Engineer: The target is a STAS domain-containing protein from Gallaecimonas, and the sequence may be one domain of a longer chain. STAS domains are best known from bacterial anti-sigma factor antagonists and sulfate transporters.
Target sequence: MERISLPQRLTVAQTPELWGSWKGFQKQELVVDVKDVHQVDVAGLQLLLKLKLANQLTWEAHSDALYQAASLAGVEAMLALPGQQEGQS
The binder is a nanobody of 125 residues.
Starting binder sequence: QVQLVESGGGVVQTGDSLMLSCTVSGHTISTNAAGWFRQTPRKQREFVAAIIGRDGGKIYGNSVKGRFTVSRDNAKNMVYLRMNSLKPEDTAVYFCAVSDTTEGPKTREEEYDYWGQGTQVTVSS

The predicted pose of the binder on its target:
Amino acid sequence: MERISLPQRLTVAQTPELWGSWKGFQKQELVVDVKDVHQVDVAGLQLLLKLKLANQLTWEAHSDALYQAASLAGVEAMLALPGQQEGQS
Amino acid sequence: QVQLVESGGGVVQTGDSLMLSCTVSGHTISTNAAGWFRQTPRKQREFVAAIIGRDGGKIYGNSVKGRFTVSRDNAKNMVYLRMNSLKPEDTAVYFCAVSDTTEGPKTREEEYDYWGQGTQVTVSS
Repeated sequence: MERISLPQRLTVAQTPELWGSWKGFQKQELVVDVKDVHQVDVAGLQLLLKLKLANQLTWEAHSDALYQAASLAGVEAMLALPGQQEGQS
Repeated sequence: QVQLVESGGGVVQTGDSLMLSCTVSGHTISTNAAGWFRQTPRKQREFVAAIIGRDGGKIYGNSVKGRFTVSRDNAKNMVYLRMNSLKPEDTAVYFCAVSDTTEGPKTREEEYDYWGQGTQVTVSS
């Protein structure tokens, strides 16, 4: 089970290179550490969705930037990001 | 020609920290992948950590569980492995490696094109 530490920026400028590496992870259990993420765009969110679709992800730590970008783009539930778990069901 | 030279190995006690360095010559590491593997006599070379591409995404093997940090200094063309909370099972020869590409997960030794000769780390109780 490998661990991936996300870079500070997860945007269209970073995603082609990261995907070149990450596309080789298939059917793995991965821990993804988000603590350093400060800037995210839609390309970065799509990259994380692709990684999650191919593997079993466990998120580690918290990033306000990642959580808010995922919420605004409507993919928070699809990513299963640990976030504000107030009021539950 | 591409040469990788590891340094910083030695004998330390359980719980200590140690930092390994890898000096890379003949190749630029800022846009490629660089990684660390380790070898004990009885086992295959085990993936430890990698740092990938211009923005420095990092991948770690399960056995190090947040105790190790890979980093690099692009200006000096050096790769580092900071090892904290060392345990006797971390005893191994540590190798740095560099790949010509950033393609693939970089957790397997066949994905690396250049290798150092290794530095011994011994952790005693």
Where does it sit on the target?

Analyst: On a helix, Gln14 to Gly24, with the strand Arg3 to Ser5 and nearby loop residues Met1, Glu2, Pro7 and Phe25. The site mixes charge (Glu17, Lys23) with greasy and aromatic surface (Leu18, Trp22, Phe25). The binder reaches it with CDR2, CDR3 and a little framework. Numbers simply count along each chain, not by an antibody scheme.

Engineer: How are the effects judged?

Analyst: Nothing here is measured in a lab: the structures are modelled, and each effect is read from how a structure predictor rates the interface.

Engineer: The first mutant carries D55T, in CDR2. How does it compare with the start?

Analyst: It is predicted to improve binding and becomes the running best. The binder's Asp55 touches target Gln14 and sits close to Glu17, which is also negative. Thr55 touches Gln14, Glu17 and Leu18, and hydrogen-bonds to Glu17 through both backbone and side chain. Removing a charge clash probably helps.

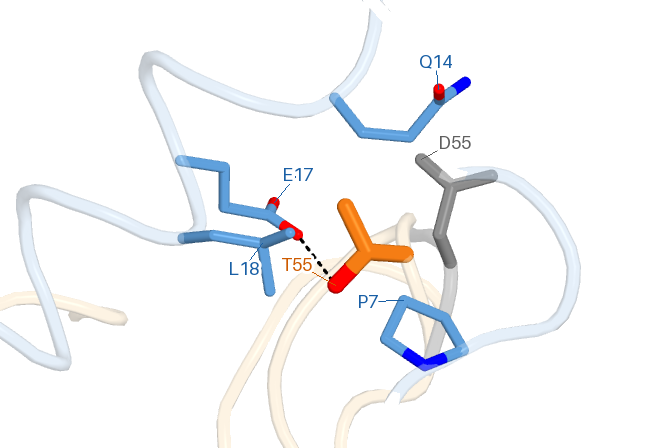
D55T in close-up, with the old side chain gray, the new one orange, and target residues Pro7, Gln14, Glu17 and Leu18 blue. Here and below, any dashes link polar atoms that lie close in one sampled model; the text counts only contacts that most of the models share.

Engineer: Next is G104I, in CDR3. What does isoleucine do there?

Analyst: It scores far below the running best, so Gly104 stays. Gly104 makes backbone hydrogen bonds to the target's Gly20 and Ser21. With Ile104 the model finds no reliable placement for the binder, so there are no new contacts to compare. A bulky side chain may not fit where glycine has none.

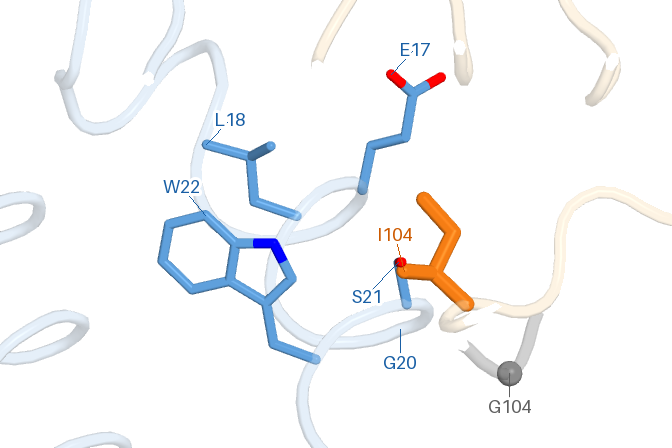
G104I laid onto the earlier design's pose, near target residues Glu17, Leu18, Gly20, Ser21 and Trp22.

Engineer: And T102D, also in CDR3?

Analyst: Predicted binding is badly impaired, and the substitution is dropped. The binder's Thr102 rests against target Glu17. Asp102 would bring a negative charge towards that acid, a likely source of repulsion, though the modelled complex is too uncertain to show it.

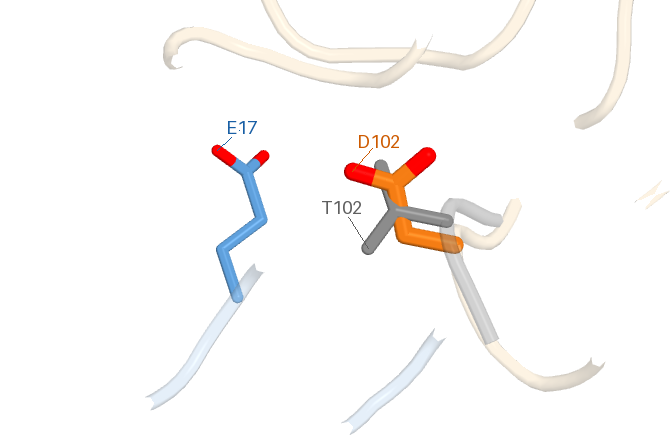
T102D in close-up, beside target residue Glu17.

Engineer: What about G104L, measured against the same running best?

Analyst: It is predicted to impair binding severely, and Gly104 is kept. The glycine's backbone bonds to Gly20 and Ser21 are again the contacts at stake, and the prediction with Leu104 is not trustworthy enough to say what replaces them. Size is the plausible problem.

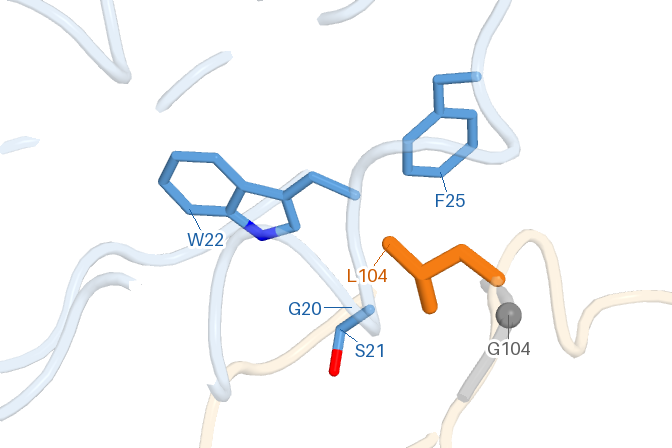
G104L in close-up, with target residues Gly20, Ser21, Trp22 and Phe25.

Engineer: The next mutant pairs I59R in CDR2 with P105I in CDR3. What happens?

Analyst: The pair scores far below the running best, and neither substitution is kept. Ile59 touches the target's Glu2 and Phe25, while Pro105 touches Gly24 and Phe25. No dependable interface is modelled for the double mutant. Swapping a greasy side chain for a charged one at 59 could hurt, but this mutant cannot separate the two changes.

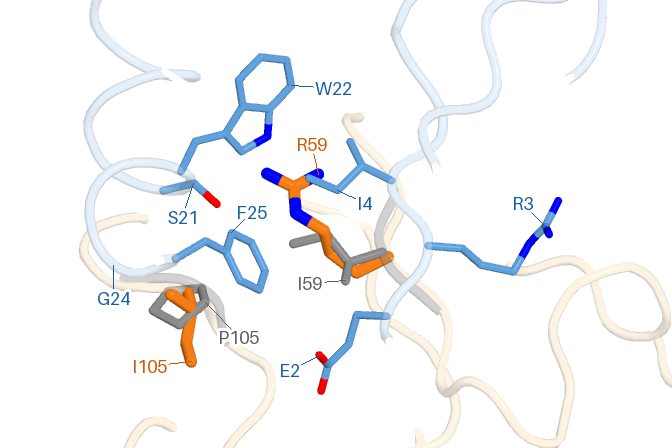
I59R and P105I laid onto the earlier design's pose, near target residues Glu2, Arg3, Ile4, Ser21, Trp22, Gly24 and Phe25.

Engineer: Then I59V alone, a trim at the same CDR2 position?

Analyst: This one is predicted to improve binding, so Val59 joins Thr55 in the running best. Val59 keeps its contact with Glu2 but loses Phe25. Elsewhere, the binder's Thr107 gains contact with Glu2 and Ile52 loses Ser21. The contacts do not clearly explain the gain; valine simply stays greasy while being smaller.

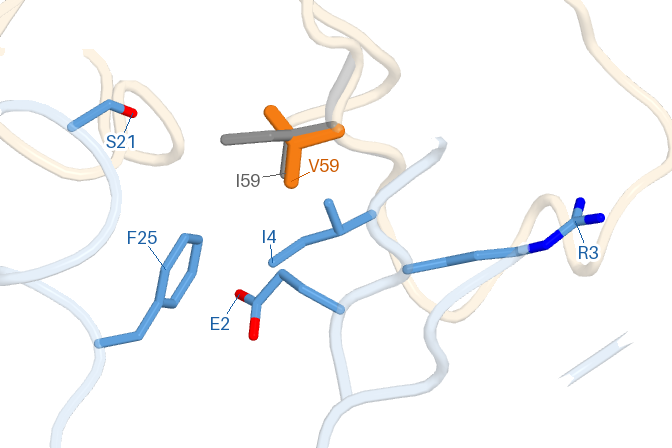
I59V in close-up, with target residues Glu2, Arg3, Ile4, Ser21 and Phe25.

Engineer: R54G removes a whole side chain from CDR2. Does the interface notice?

Analyst: Hardly: it scores level with the running best, which keeps Arg54. Position 54 hydrogen-bonds to target Glu17 through its backbone, and Gly54 still does. That fits a side chain with little work to do here.

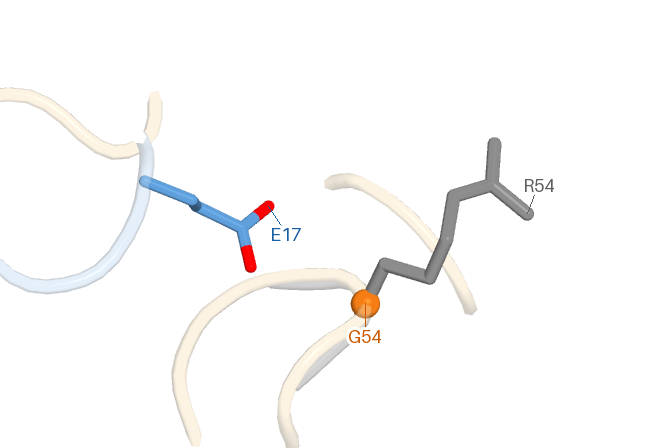
R54G in close-up, beside target residue Glu17.

Engineer: Now R54L in CDR2 together with T107I in CDR3?

Analyst: No real change in predicted binding, and the running best stands. Leu54 preserves the backbone bond to Glu17, and Ile107 touches Glu2 and Phe25 just as Thr107 does. With the contacts unchanged, a level result is unsurprising, although two opposing effects could also cancel.

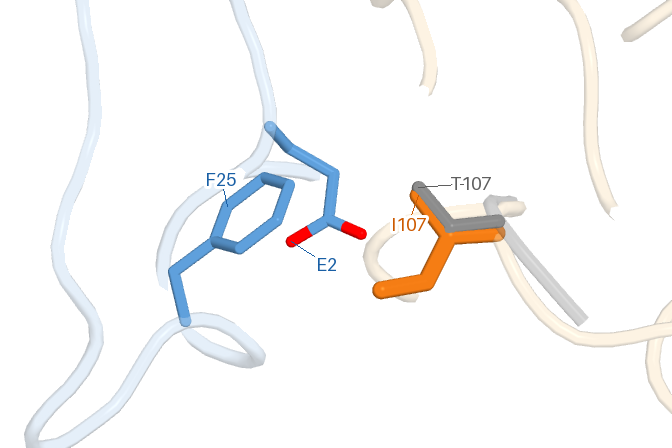
T107I in close-up, with target residues Glu2 and Phe25.

Engineer: V59G strips position 59 back to glycine. How does it fare?

Analyst: It is predicted to impair binding heavily, so Val59 remains. Val59 lies against the target's Glu2, and glycine has no side chain to replace it. That loss of greasy surface is the likely reason, but the model gives no firm arrangement to check.

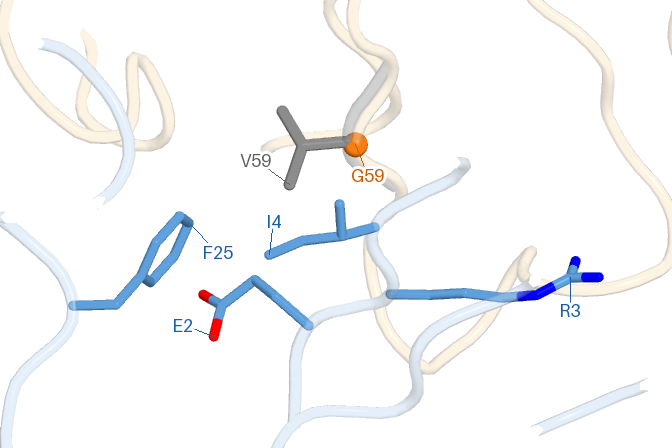
V59G laid onto the earlier design's pose, near target residues Glu2, Arg3, Ile4 and Phe25.

Engineer: G104H puts a polar ring at 104. Better or worse?

Analyst: Much worse by prediction, and Gly104 stays. Its backbone bonds to target Gly20 and Ser21 cannot be confirmed in the mutant, whose placement is unclear. Histidine is more polar than isoleucine or leucine but still large, so bulk remains the simplest shared explanation.

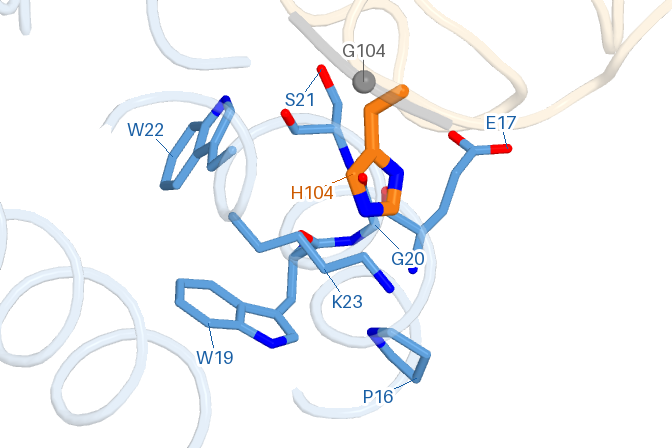
G104H laid onto the earlier design's pose, near target residues Pro16, Glu17, Trp19, Gly20, Ser21, Trp22 and Lys23.

Engineer: K58Q in CDR2 and T107L in CDR3 come together next.

Analyst: The double mutant scores far below the running best and is set aside. Lys58 pairs with target Ser5, backbone to backbone, and Thr107 touches Glu2 and Phe25. No trustworthy interface is predicted afterwards. Neither substitution can be blamed alone, and the earlier contacts do not reveal the cause.

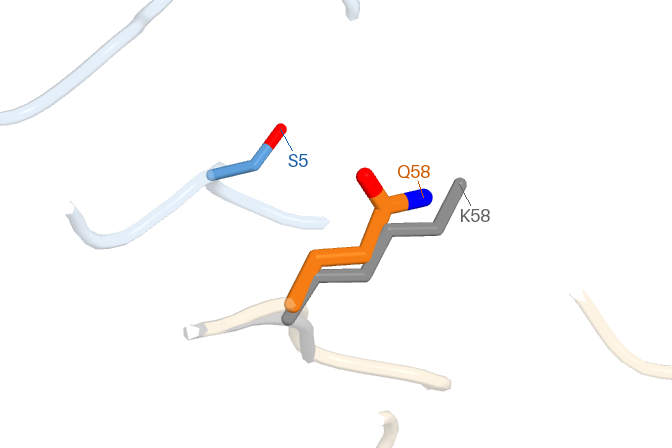
K58Q laid onto the earlier design's pose, beside target residue Ser5.

Engineer: And R54K in CDR2 with E103N in CDR3?

Analyst: Predicted binding is impaired, though less drastically, and both are dropped. Lys54 keeps the backbone bond to Glu17. The binder's Glu103, however, contacts Gly20 and forms a salt bridge with target Lys23; Asn103 only grazes Gly20. Losing that charge pairing is the likelier culprit, but E103N is not tested alone.

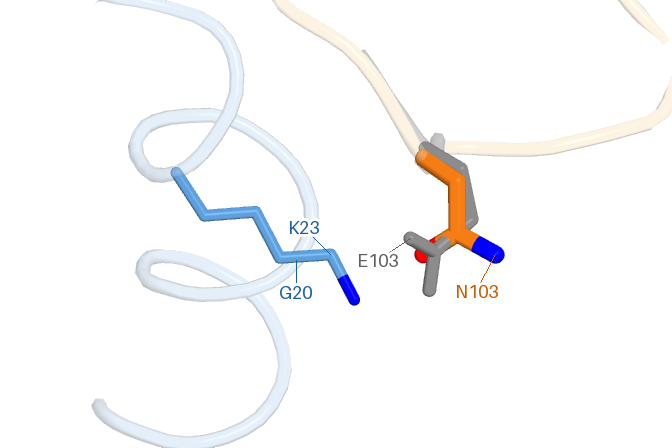
E103N in close-up, with target residues Gly20 and Lys23.

Engineer: T55Y enlarges the side chain at 55. Does the helix welcome it?

Analyst: It scores below the running best, so Thr55 is retained. Tyr55 touches Ala13, Gln14 and Glu17 and keeps the backbone bond to Glu17, but gives up the side-chain bond to Glu17 and the contact with Leu18. Val59 gains Phe25 while Thr102 loses Glu17. The lost side-chain hydrogen bond may matter more than the added surface.

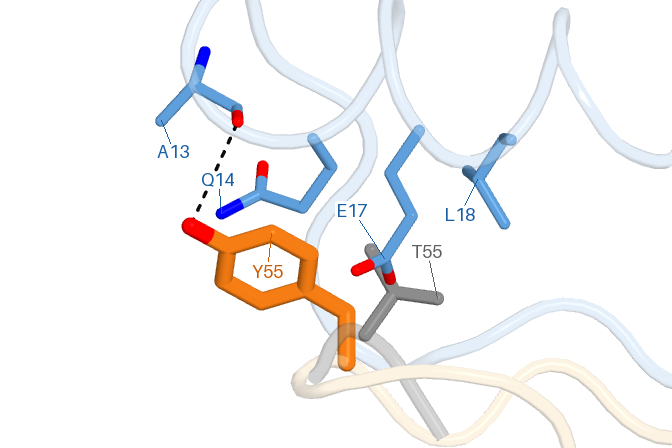
T55Y in close-up, with target residues Ala13, Gln14, Glu17 and Leu18.

Engineer: P105V swaps one greasy CDR3 residue for another. What follows?

Analyst: Predicted binding is strongly impaired, and Pro105 stays. Yet Val105 still touches the target's Gly24 and Phe25, and Ile52 even gains Ser21. The listed contacts do not account for the drop; proline's rigidity may matter, but that is only a guess.

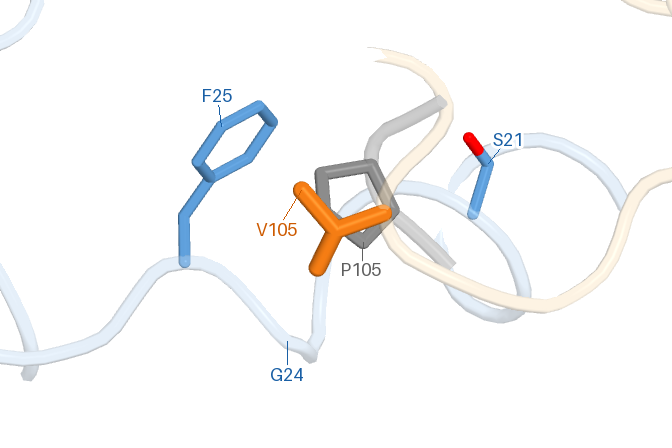
P105V in close-up, with target residues Ser21, Gly24 and Phe25.

Engineer: V59K gives position 59 a positive charge. Could it reach Glu2?

Analyst: The prediction does not support that: the mutant scores far below the running best, and Val59 is kept. No clear binding arrangement emerges, so a bond to Glu2 cannot be claimed. Losing valine's greasy character is a plausible cost.

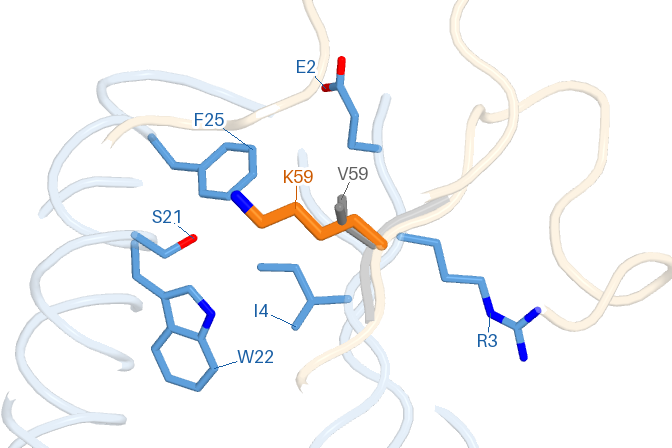
V59K laid onto the earlier design's pose, near target residues Glu2, Arg3, Ile4, Ser21, Trp22 and Phe25.

Engineer: Next, G57R, at a CDR2 glycine.

Analyst: It is predicted to impair binding greatly, so Gly57 remains. Gly57 makes only slight contact with target Ser5 and Pro7. Arg57 brings bulk and charge beside a partly greasy surface, which may suit it poorly, but the complex is not predicted firmly enough to tell.

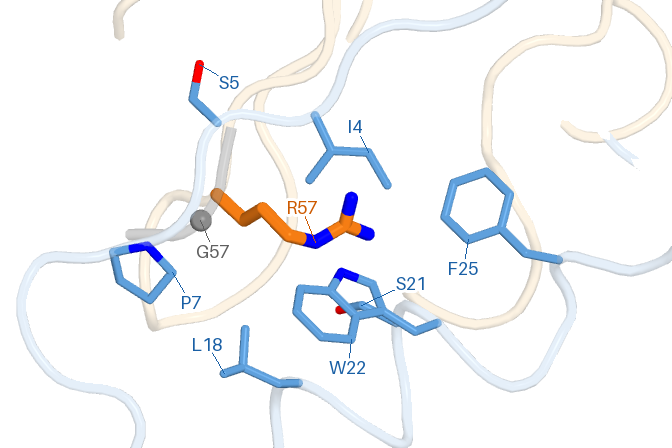
G57R in close-up, with target residues Ile4, Ser5, Pro7, Leu18, Ser21, Trp22 and Phe25.

Engineer: Now G57F arrives with R54L, both in CDR2.

Analyst: The pair scores far above the running best, and both are carried forward. Phe57 covers target Pro7, Leu18, Ser21 and Trp22, while Leu54 keeps its backbone bond to Glu17. Thr55 and Thr102 lose their packing against Glu17. An aromatic ring on greasy surface is the probable source of the gain, since earlier changes at 54 look neutral, but G57F is never isolated.

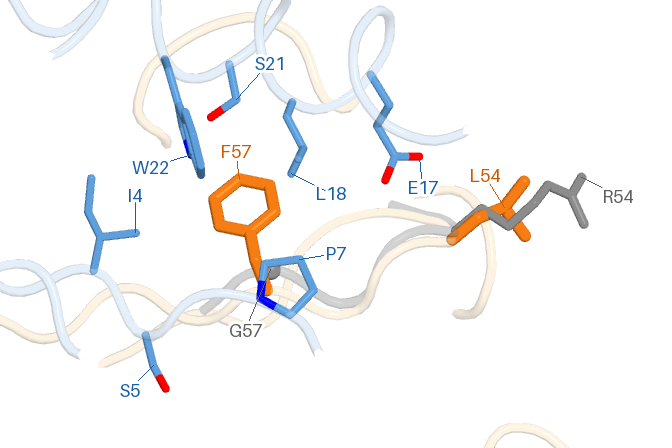
G57F and R54L in close-up, with target residues Ile4, Ser5, Pro7, Glu17, Leu18, Ser21 and Trp22.

Engineer: Last, G104F and P105D, neighbours in CDR3.

Analyst: Together they are predicted to impair binding severely, and the running best stands. Phe104 keeps the backbone bonds to Gly20 and Ser21 and adds contact with Lys23; Asp105 still touches Gly24 and Phe25. The contacts therefore do not explain the fall. Placing a charge against Phe25 may cost something, but the two effects cannot be separated.

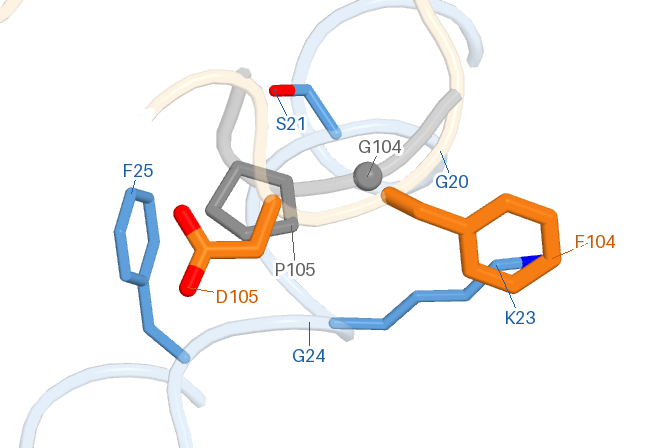
G104F and P105D in close-up, with target residues Gly20, Ser21, Lys23, Gly24 and Phe25.

Engineer: So which design finishes best?

Analyst: The one carrying R54L, D55T, G57F and I59V, predicted to bind far better than the start.
Final binder sequence: QVQLVESGGGVVQTGDSLMLSCTVSGHTISTNAAGWFRQTPRKQREFVAAIIGLTGFKVYGNSVKGRFTVSRDNAKNMVYLRMNSLKPEDTAVYFCAVSDTTEGPKTREEEYDYWGQGTQVTVSS

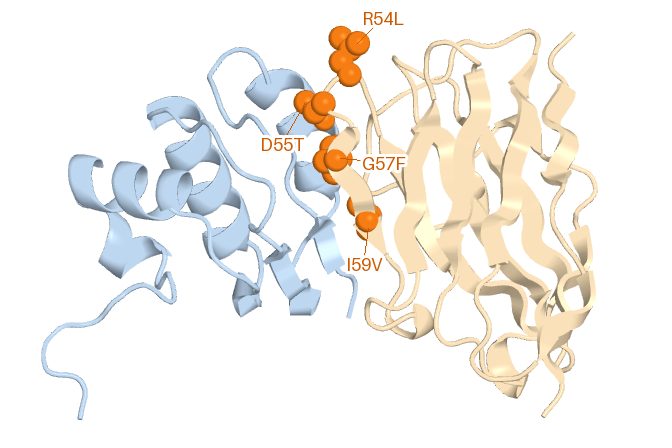
The whole final complex, target pale blue and binder pale orange, with side chains that differ from the start shown as orange spheres.

Engineer: What does this target want from a binder?

Analyst: The predictions favor these choices. At 55, use a small, uncharged side chain that can hydrogen-bond to Glu17; aspartate and tyrosine both score lower. At 57, a large aromatic looks best over Pro7, Leu18 and Trp22, though its benefit is seen only alongside R54L; arginine fares badly. At 59, keep a modest greasy residue: valine beats isoleucine, while glycine and lysine fail.

In CDR3, keep Gly104, since every larger residue tried there scores far lower, phenylalanine only in a pair. Keep Pro105 too, even though contacts do not show why valine is worse. Glu103 is worth holding for its salt bridge with Lys23, with some doubt because its replacement came with R54K. Avoid adding negative charge at 102, near Glu17.

Position 54 is tolerant, as its backbone does the bonding. Position 107 seems to accept isoleucine, but leucine there is unresolved, as is glutamine at 58. Whether any of these designs really binds remains unknown.